Scientist: The site mixes charged side chains with oily ones, across helices and loops, and any polar group a binder buries there must give up its water. How does a nanobody pay that cost on this target, a sporulation sigma factor-processing peptidase from Bacillus, or possibly one domain of it?

The target sequence is: MGTSIYCNSAIGELLQNARECCDNVQLKTKKGLSKYLGITHERLTRIESGLSKPEFELAMDWCHATGAKLNQEAIKHVYGVGLPPTDPRLTQDVNLQLMNYIKQAEEGIAAAKEIMNLQVTTRSWKHDEK

The starting nanobody, numbered sequentially rather than by an antibody scheme, is: QVQLVESGGGLVQPGGRLRLSCAASGFDGPIISMQWYRQSPGTERELVAAINLRTGRTDYGDSVKGRFTISRDNAKTTVYLEMNSLKPEDTATYYCSAFTIEGDYWGRGTQVTVSS

Co-folded model of the target and the binder:
Amino acid sequence: MGTSIYCNSAIGELLQNARECCDNVQLKTKKGLSKYLGITHERLTRIESGLSKPEFELAMDWCHATGAKLNQEAIKHVYGVGLPPTDPRLTQDVNLQLMNYIKQAEEGIAAAKEIMNLQVTTRSWKHDEK
Amino acid sequence: QVQLVESGGGLVQPGGRLRLSCAASGFDGPIISMQWYRQSPGTERELVAAINLRTGRTDYGDSVKGRFTISRDNAKTTVYLEMNSLKPEDTATYYCSAFTIEGDYWGRGTQVTVSS
Repeated sequence: MGTSIYCNSAIGELLQNARECCDNVQLKTKKGLSKYLGITHERLTRIESGLSKPEFELAMDWCHATGAKLNQEAIKHVYGVGLPPTDPRLTQDVNLQLMNYIKQAEEGIAAAKEIMNLQVTTRSWKHDEK
Repeated sequence: QVQLVESGGGLVQPGGRLRLSCAASGFDGPIISMQWYRQSPGTERELVAAINLRTGRTDYGDSVKGRFTISRDNAKTTVYLEMNSLKPEDTATYYCSAFTIEGDYWGRGTQVTVSS
């Protein structure tokens, strides 16, 4: 349904960014990283495009291999790992904290996209229209 | 001296089965992953199966998924390719490859021919 597709696209973008920003030139390529992870180039491409959701362990392996610690934490939030337990008696307060946590993860994804755009394209001097 | 030696190829009828082996020796450091590739004359080399030797994670090309199985021995020095339900289009030279931090290493290949 909607959240599943949205989450797969976000995971794919974070993992693509992790690979593209990697210092290891062999792991920076789809071919090299797919060999490292023991998956096909096609599967890696589908994951980055959001067409396939990786297992949590594969996503963590990917982030560890590429040294992408910030991306790793954002992905943990998307998978719901480490979320605080919910208590129905305190659902309003816990839900608010959960939404803030999700918002922080989404802002991390947006920041990673901006860093990637600055690294890949020439300077874009205008994003703001007021 | 680094070596990858494939064995187990041969002639088999359609619907048959074969088991390929690739023995790795002479590596100074750990092998991160191993792959099977295949190539028919006049075509590009095609990835058939991959295995990460640390985690055991496997993956397969679409044309062989469900028919082929890659595995490793306990010592992680030999990988296998179990090929079931073989088709004439599986006819190719099969190559073993090892990925290390220093780069790729390749075997000499073993011929598999599927013909009635």

Colleague: We can compare replacements in the nanobody, each made on the best design so far. All structures and outcomes here are computed, and none is confirmed by experiment.

Scientist: Take I101D with D104W, in CDR3. Ile101 grazes the target's Gln26, while Asp104 lies against its Lys35 and forms a salt bridge. Is the predicted binding stronger or weaker?

Colleague: Much weaker, and the model finds no reliable placement. Losing the charge pair may matter, but so may putting a charge at 101; this design cannot separate them.

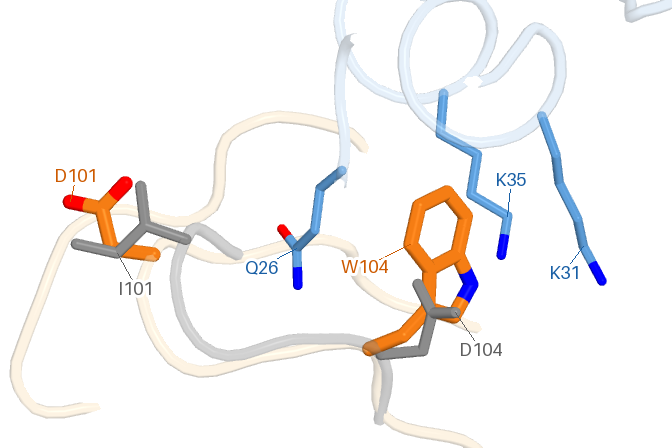
I101D and D104W overlaid on the earlier pose near target Gln26, Lys31 and Lys35, with old side chains gray, new ones orange and target residues blue. Each close-up shows one of several predicted models, with close polar atoms joined by dashes; some don't hold up in repeat predictions, and the text doesn't count them.

Scientist: Now I101L alone, at that light contact with the target's Gln26. Does predicted binding drop?

Colleague: No, it holds about steady. Leucine brushes Gln26 too, and the binder's Asn52 adds a hydrogen bond to the backbone of target Leu37. So faint a contact probably cannot distinguish two similar oily side chains. We keep the starting design.

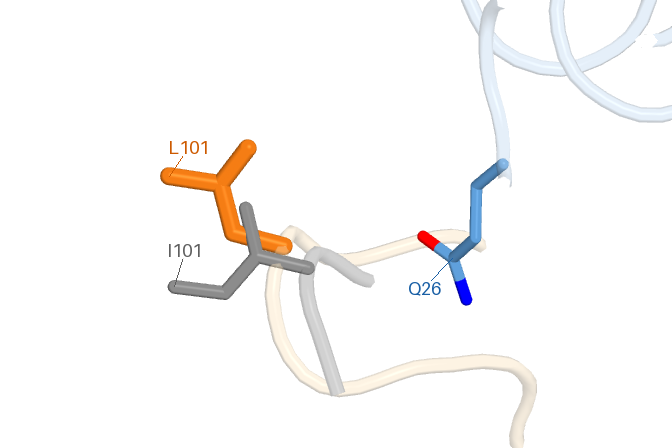
I101L beside target Gln26.

Scientist: In CDR1, Ser33 hydrogen-bonds to the backbone of target Lys35. Is S33P predicted to be better, worse or equivalent?

Colleague: Far worse, with no dependable pose. Proline has no hydroxyl and constrains the backbone, so it likely sacrifices that bond and may distort the loop.

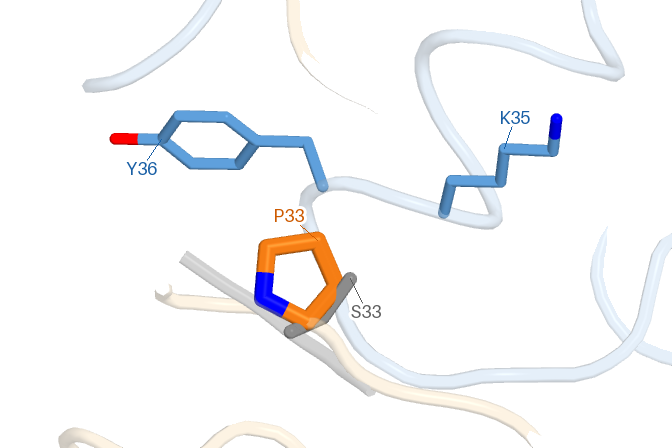
S33P overlaid on the earlier pose, with target Lys35 and Tyr36.

Scientist: Asp59, in CDR2, rests against the target's Ile39, Thr40 and Arg43, and hydrogen-bonds to both the backbone and side chain of Thr40. Which describes D59S, a stronger binder or a weaker one?

Colleague: A much weaker one in the prediction, which settles on no clear arrangement. Serine is polar, but probably too short to reproduce the carboxylate's bonds.

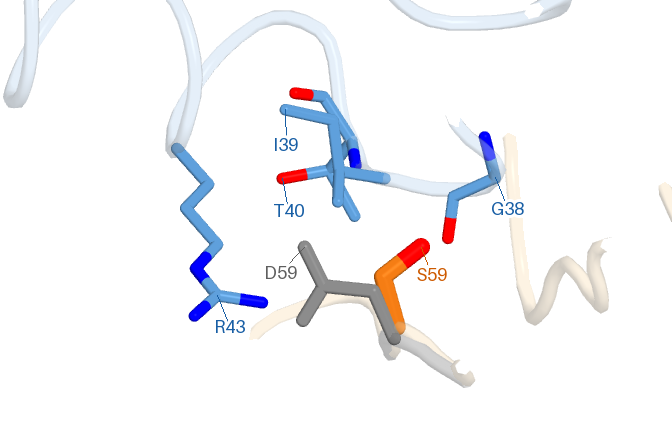
D59S overlaid on the earlier pose, with target Gly38, Ile39, Thr40 and Arg43.

Scientist: Next come N52I and R54S. Asn52 bonds to the backbone of target Tyr36 and touches Leu37; Arg54 forms a salt bridge with target Asp61. Does modelled binding fall?

Colleague: Yes, steeply, and the placement becomes uncertain. Isoleucine's side chain cannot hydrogen-bond and serine cannot form a salt bridge, so either could be responsible.

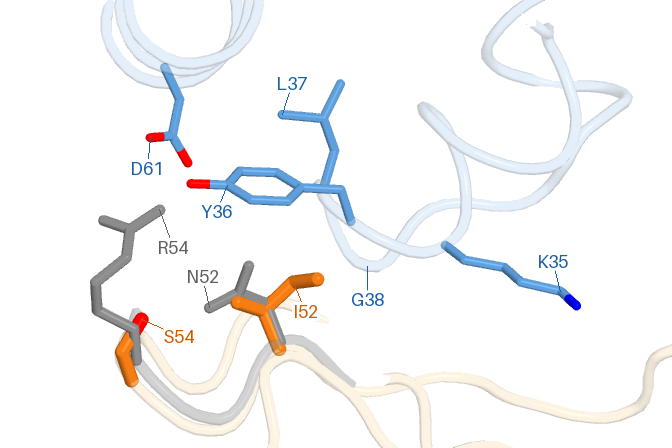
N52I and R54S overlaid on the earlier pose, with target Lys35 through Gly38 and Asp61.

Scientist: How would you rate D59Y, replacing the aspartate that bonds to the target's Thr40?

Colleague: As a far worse binder, by prediction, without a trustworthy pose. With both a smaller and a larger residue faring badly, the position seems to need aspartate's particular shape and charge.

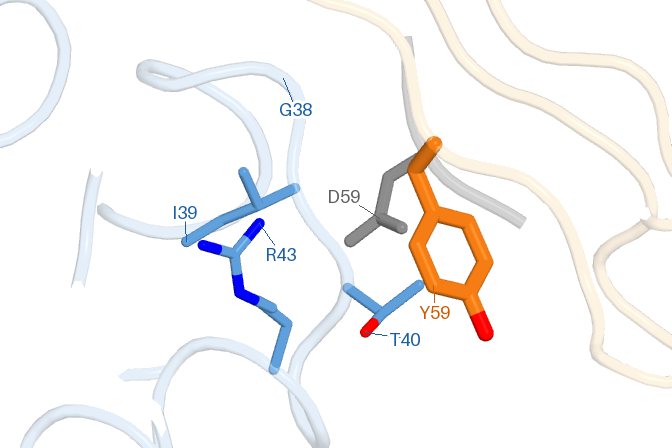
D59Y with target Gly38, Ile39, Thr40 and Arg43.

Scientist: Consider A50N with G103D. Ala50, in CDR2, sits against target Gly38, and Gly103, in CDR3, skims target Gln26. Stronger or weaker?

Colleague: Predicted stronger, and this becomes the best design so far. Asn50 stays against Gly38 and hydrogen-bonds to the backbone of target Ser34 and Ile39, while Asp103 makes no lasting contact. The binder's Asp59 gains a backbone-to-backbone bond with Gly38, and Ile101 settles against target Tyr36, though Asn52 and Asp104 lose some packing. An amide satisfying exposed backbone is a plausible explanation, but neither replacement appears alone to earn the credit.

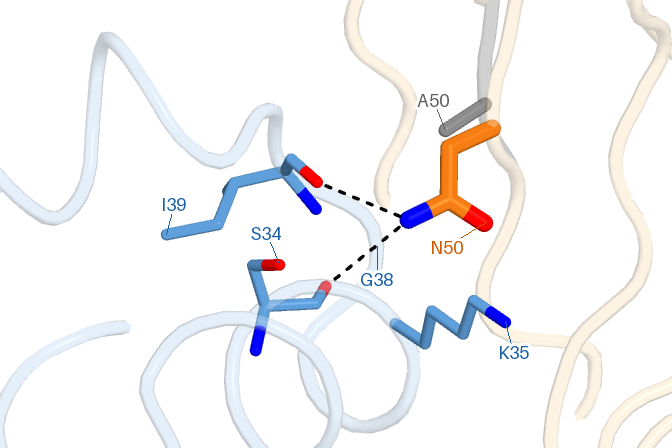
A50N with target Ser34, Lys35, Gly38 and Ile39.

Scientist: On that design, take I32M and F99K. Ile32, in CDR1, leans on target Tyr36, and Phe99, in CDR3, lies against target Gln26, Gly32, Lys35 and Tyr36. Is binding expected to drop?

Colleague: Yes, sharply, and no convincing pose emerges. Trading a broad ring for a positive charge near the target's Lys35 looks costly, although the more flexible methionine may contribute.

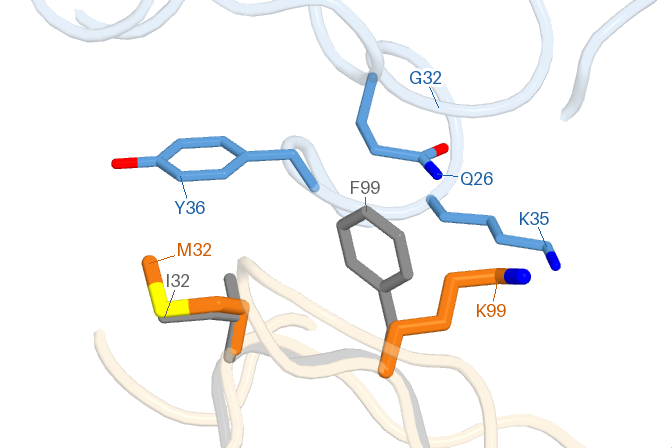
I32M and F99K overlaid on the earlier pose, with target Gln26, Gly32, Lys35 and Tyr36.

Scientist: S33A removes the hydroxyl from the serine that bonds to the backbone of target Lys35. Better, worse or equivalent?

Colleague: Far worse, as computed. The nanobody shifts and Ala33 meets target Gly38. The binder's Ile32 leaves target Tyr36, and Asn50 and Asn52 rearrange their backbone bonds. Both alanine and proline lack the hydroxyl, which suggests that it helps hold the binder in register.

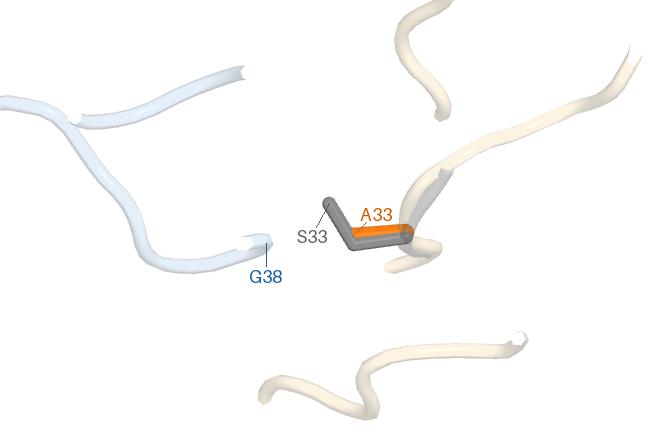
S33A near target Gly38, with the old binder overlaid on the new pose.

Scientist: R54K changes the CDR2 arginine that pairs with target Asp61. Does the model make this a stronger binder or a weaker one?

Colleague: A stronger one, and it is now the best design so far. Yet Lys54 has no persistent contact with the target, so the contacts do not explain the gain. That salt bridge appears dispensable, perhaps because the binder's Arg57 also pairs with Asp61.

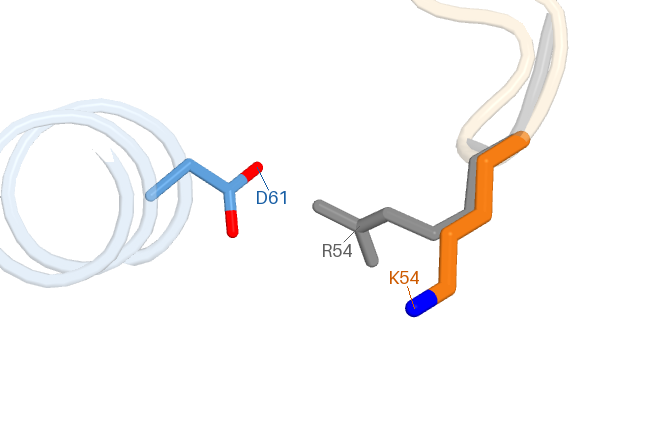
R54K near target Asp61.

Scientist: Then R57L with D59L. Besides that pairing, Arg57 bonds to the backbone of target Leu37 and lies against Ile39 and Leu58. Asp59 bonds to target Gly38 and Thr40. Does predicted binding drop?

Colleague: Yes, heavily. The nanobody adopts another pose, with Leu57 against target Lys35 and Tyr36, and Leu59 against target Leu27 and Tyr36. Oily contact apparently cannot substitute for the polar network, though the loss cannot be divided between the two replacements.

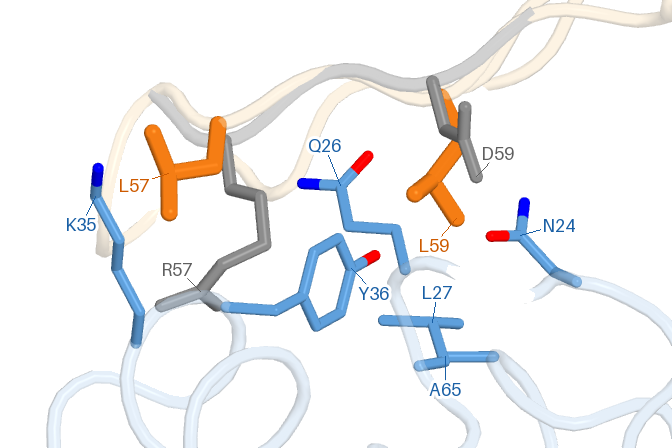
R57L and D59L with target Asn24, Gln26, Leu27, Lys35, Tyr36 and Ala65, the old binder overlaid on the new pose.

Scientist: What about N52L, where the asparagine bonds to the backbone of target Tyr36?

Colleague: A far worse binder, the model predicts. Leucine only brushes target Tyr36, Leu37 and Gly38. The binder's Asn50 also loses a bond to the backbone of target Lys35, and Phe99 loses contact with target Leu27. Leucine is close to asparagine in size, so the missing amide is the likely cause, which fits the earlier design containing N52I.

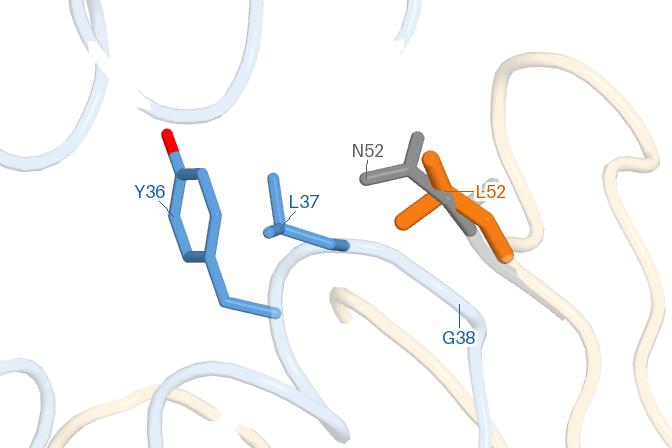
N52L with target Tyr36, Leu37 and Gly38.

Scientist: Take T55Y and I101W. Thr55, in CDR2, hardly reaches target Asp61, and Ile101 grazes target Asn24 and Gln26. Stronger or weaker?

Colleague: Predicted to be much weaker. Tyr55 presses on Asp61, and Trp101 on target Asn24, Leu27 and Tyr36, while the binder's Phe99 loses Leu27. The new contacts do not explain the decline; either ring might crowd its neighbours or shield a polar group from water.

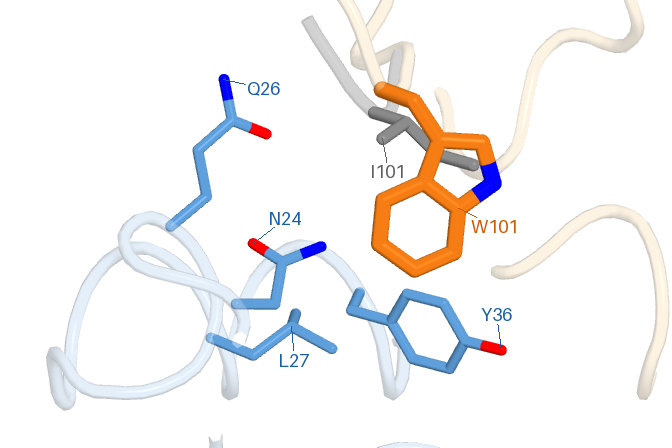
I101W with target Asn24, Gln26, Leu27 and Tyr36.

Scientist: T58D changes a CDR2 threonine that only just touches target Gly38. Does computed binding drop?

Colleague: No, it climbs, and we carry this design forward. Asp58 touches Gly38 just as lightly, and the binder's Phe99 loses contact with target Leu27, so the contacts offer no explanation. An effect on loop shape or overall charge is only a guess.

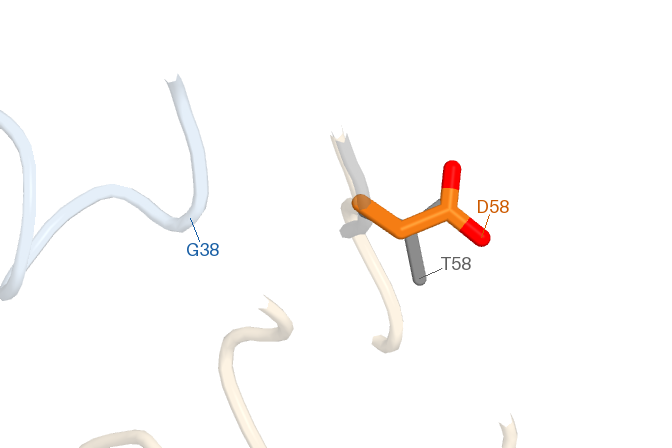
T58D beside target Gly38.

Scientist: D59E lengthens the aspartate that bonds to target Gly38 and Thr40 and rests on Ile39. Is it predicted to be better, worse or equivalent?

Colleague: Far worse. Glu59 forms a salt bridge with target Arg43 and keeps a bond to the Thr40 backbone, and the binder's Arg57, Phe99 and Ile101 gain contacts. But the bonds to Gly38 and the Thr40 side chain disappear. Together with the serine and tyrosine designs, this suggests that aspartate's exact reach matters and that charge alone is insufficient.

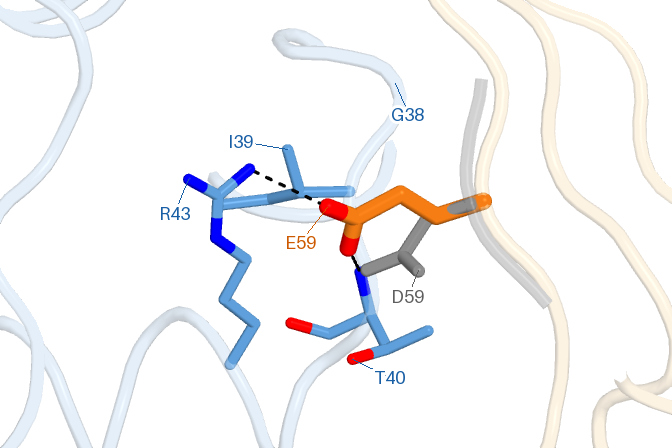
D59E with target Gly38, Ile39, Thr40 and Arg43.

Scientist: Which design is best overall?

Colleague: The one carrying A50N, R54K, T58D and G103D. It is predicted to bind far better than the start, with a confidently modelled interface.

Its sequence is: QVQLVESGGGLVQPGGRLRLSCAASGFDGPIISMQWYRQSPGTERELVANINLKTGRDDYGDSVKGRFTISRDNAKTTVYLEMNSLKPEDTATYYCSAFTIEDDYWGRGTQVTVSS

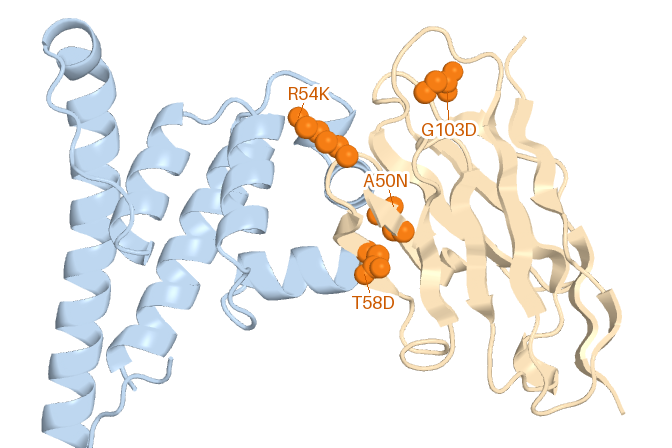
The final complex, with the target pale blue, the binder pale orange and the side chains that differ from the start as orange spheres.

Scientist: So what does this target want from a binder?

Colleague: The predictions favor precisely placed hydrogen bonds to the target's backbone from Ser34 to Thr40. On the binder, that means a hydroxyl at 33, amides at 50 and 52, and above all aspartate at 59. Arg57 adds a backbone bond and pairs with target Asp61, while Asp104 pairs with target Lys35. Ile32, Phe99 and Ile101 supply nonpolar contact with target Tyr36, and framework Leu47 rests on target Thr40. The roles of 32, 50, 57, 99 and 104 are less certain, since they change only in pairs, and 47 is never varied.

Lysine at 54 and aspartate at 58 are favored without a clear structural reason. The predictions argue against removing the hydrogen-bonding groups at 33 and 52, resizing 59, or adding large rings at 55 and 101 together. An extra contact or salt bridge does not by itself make a better predicted binder.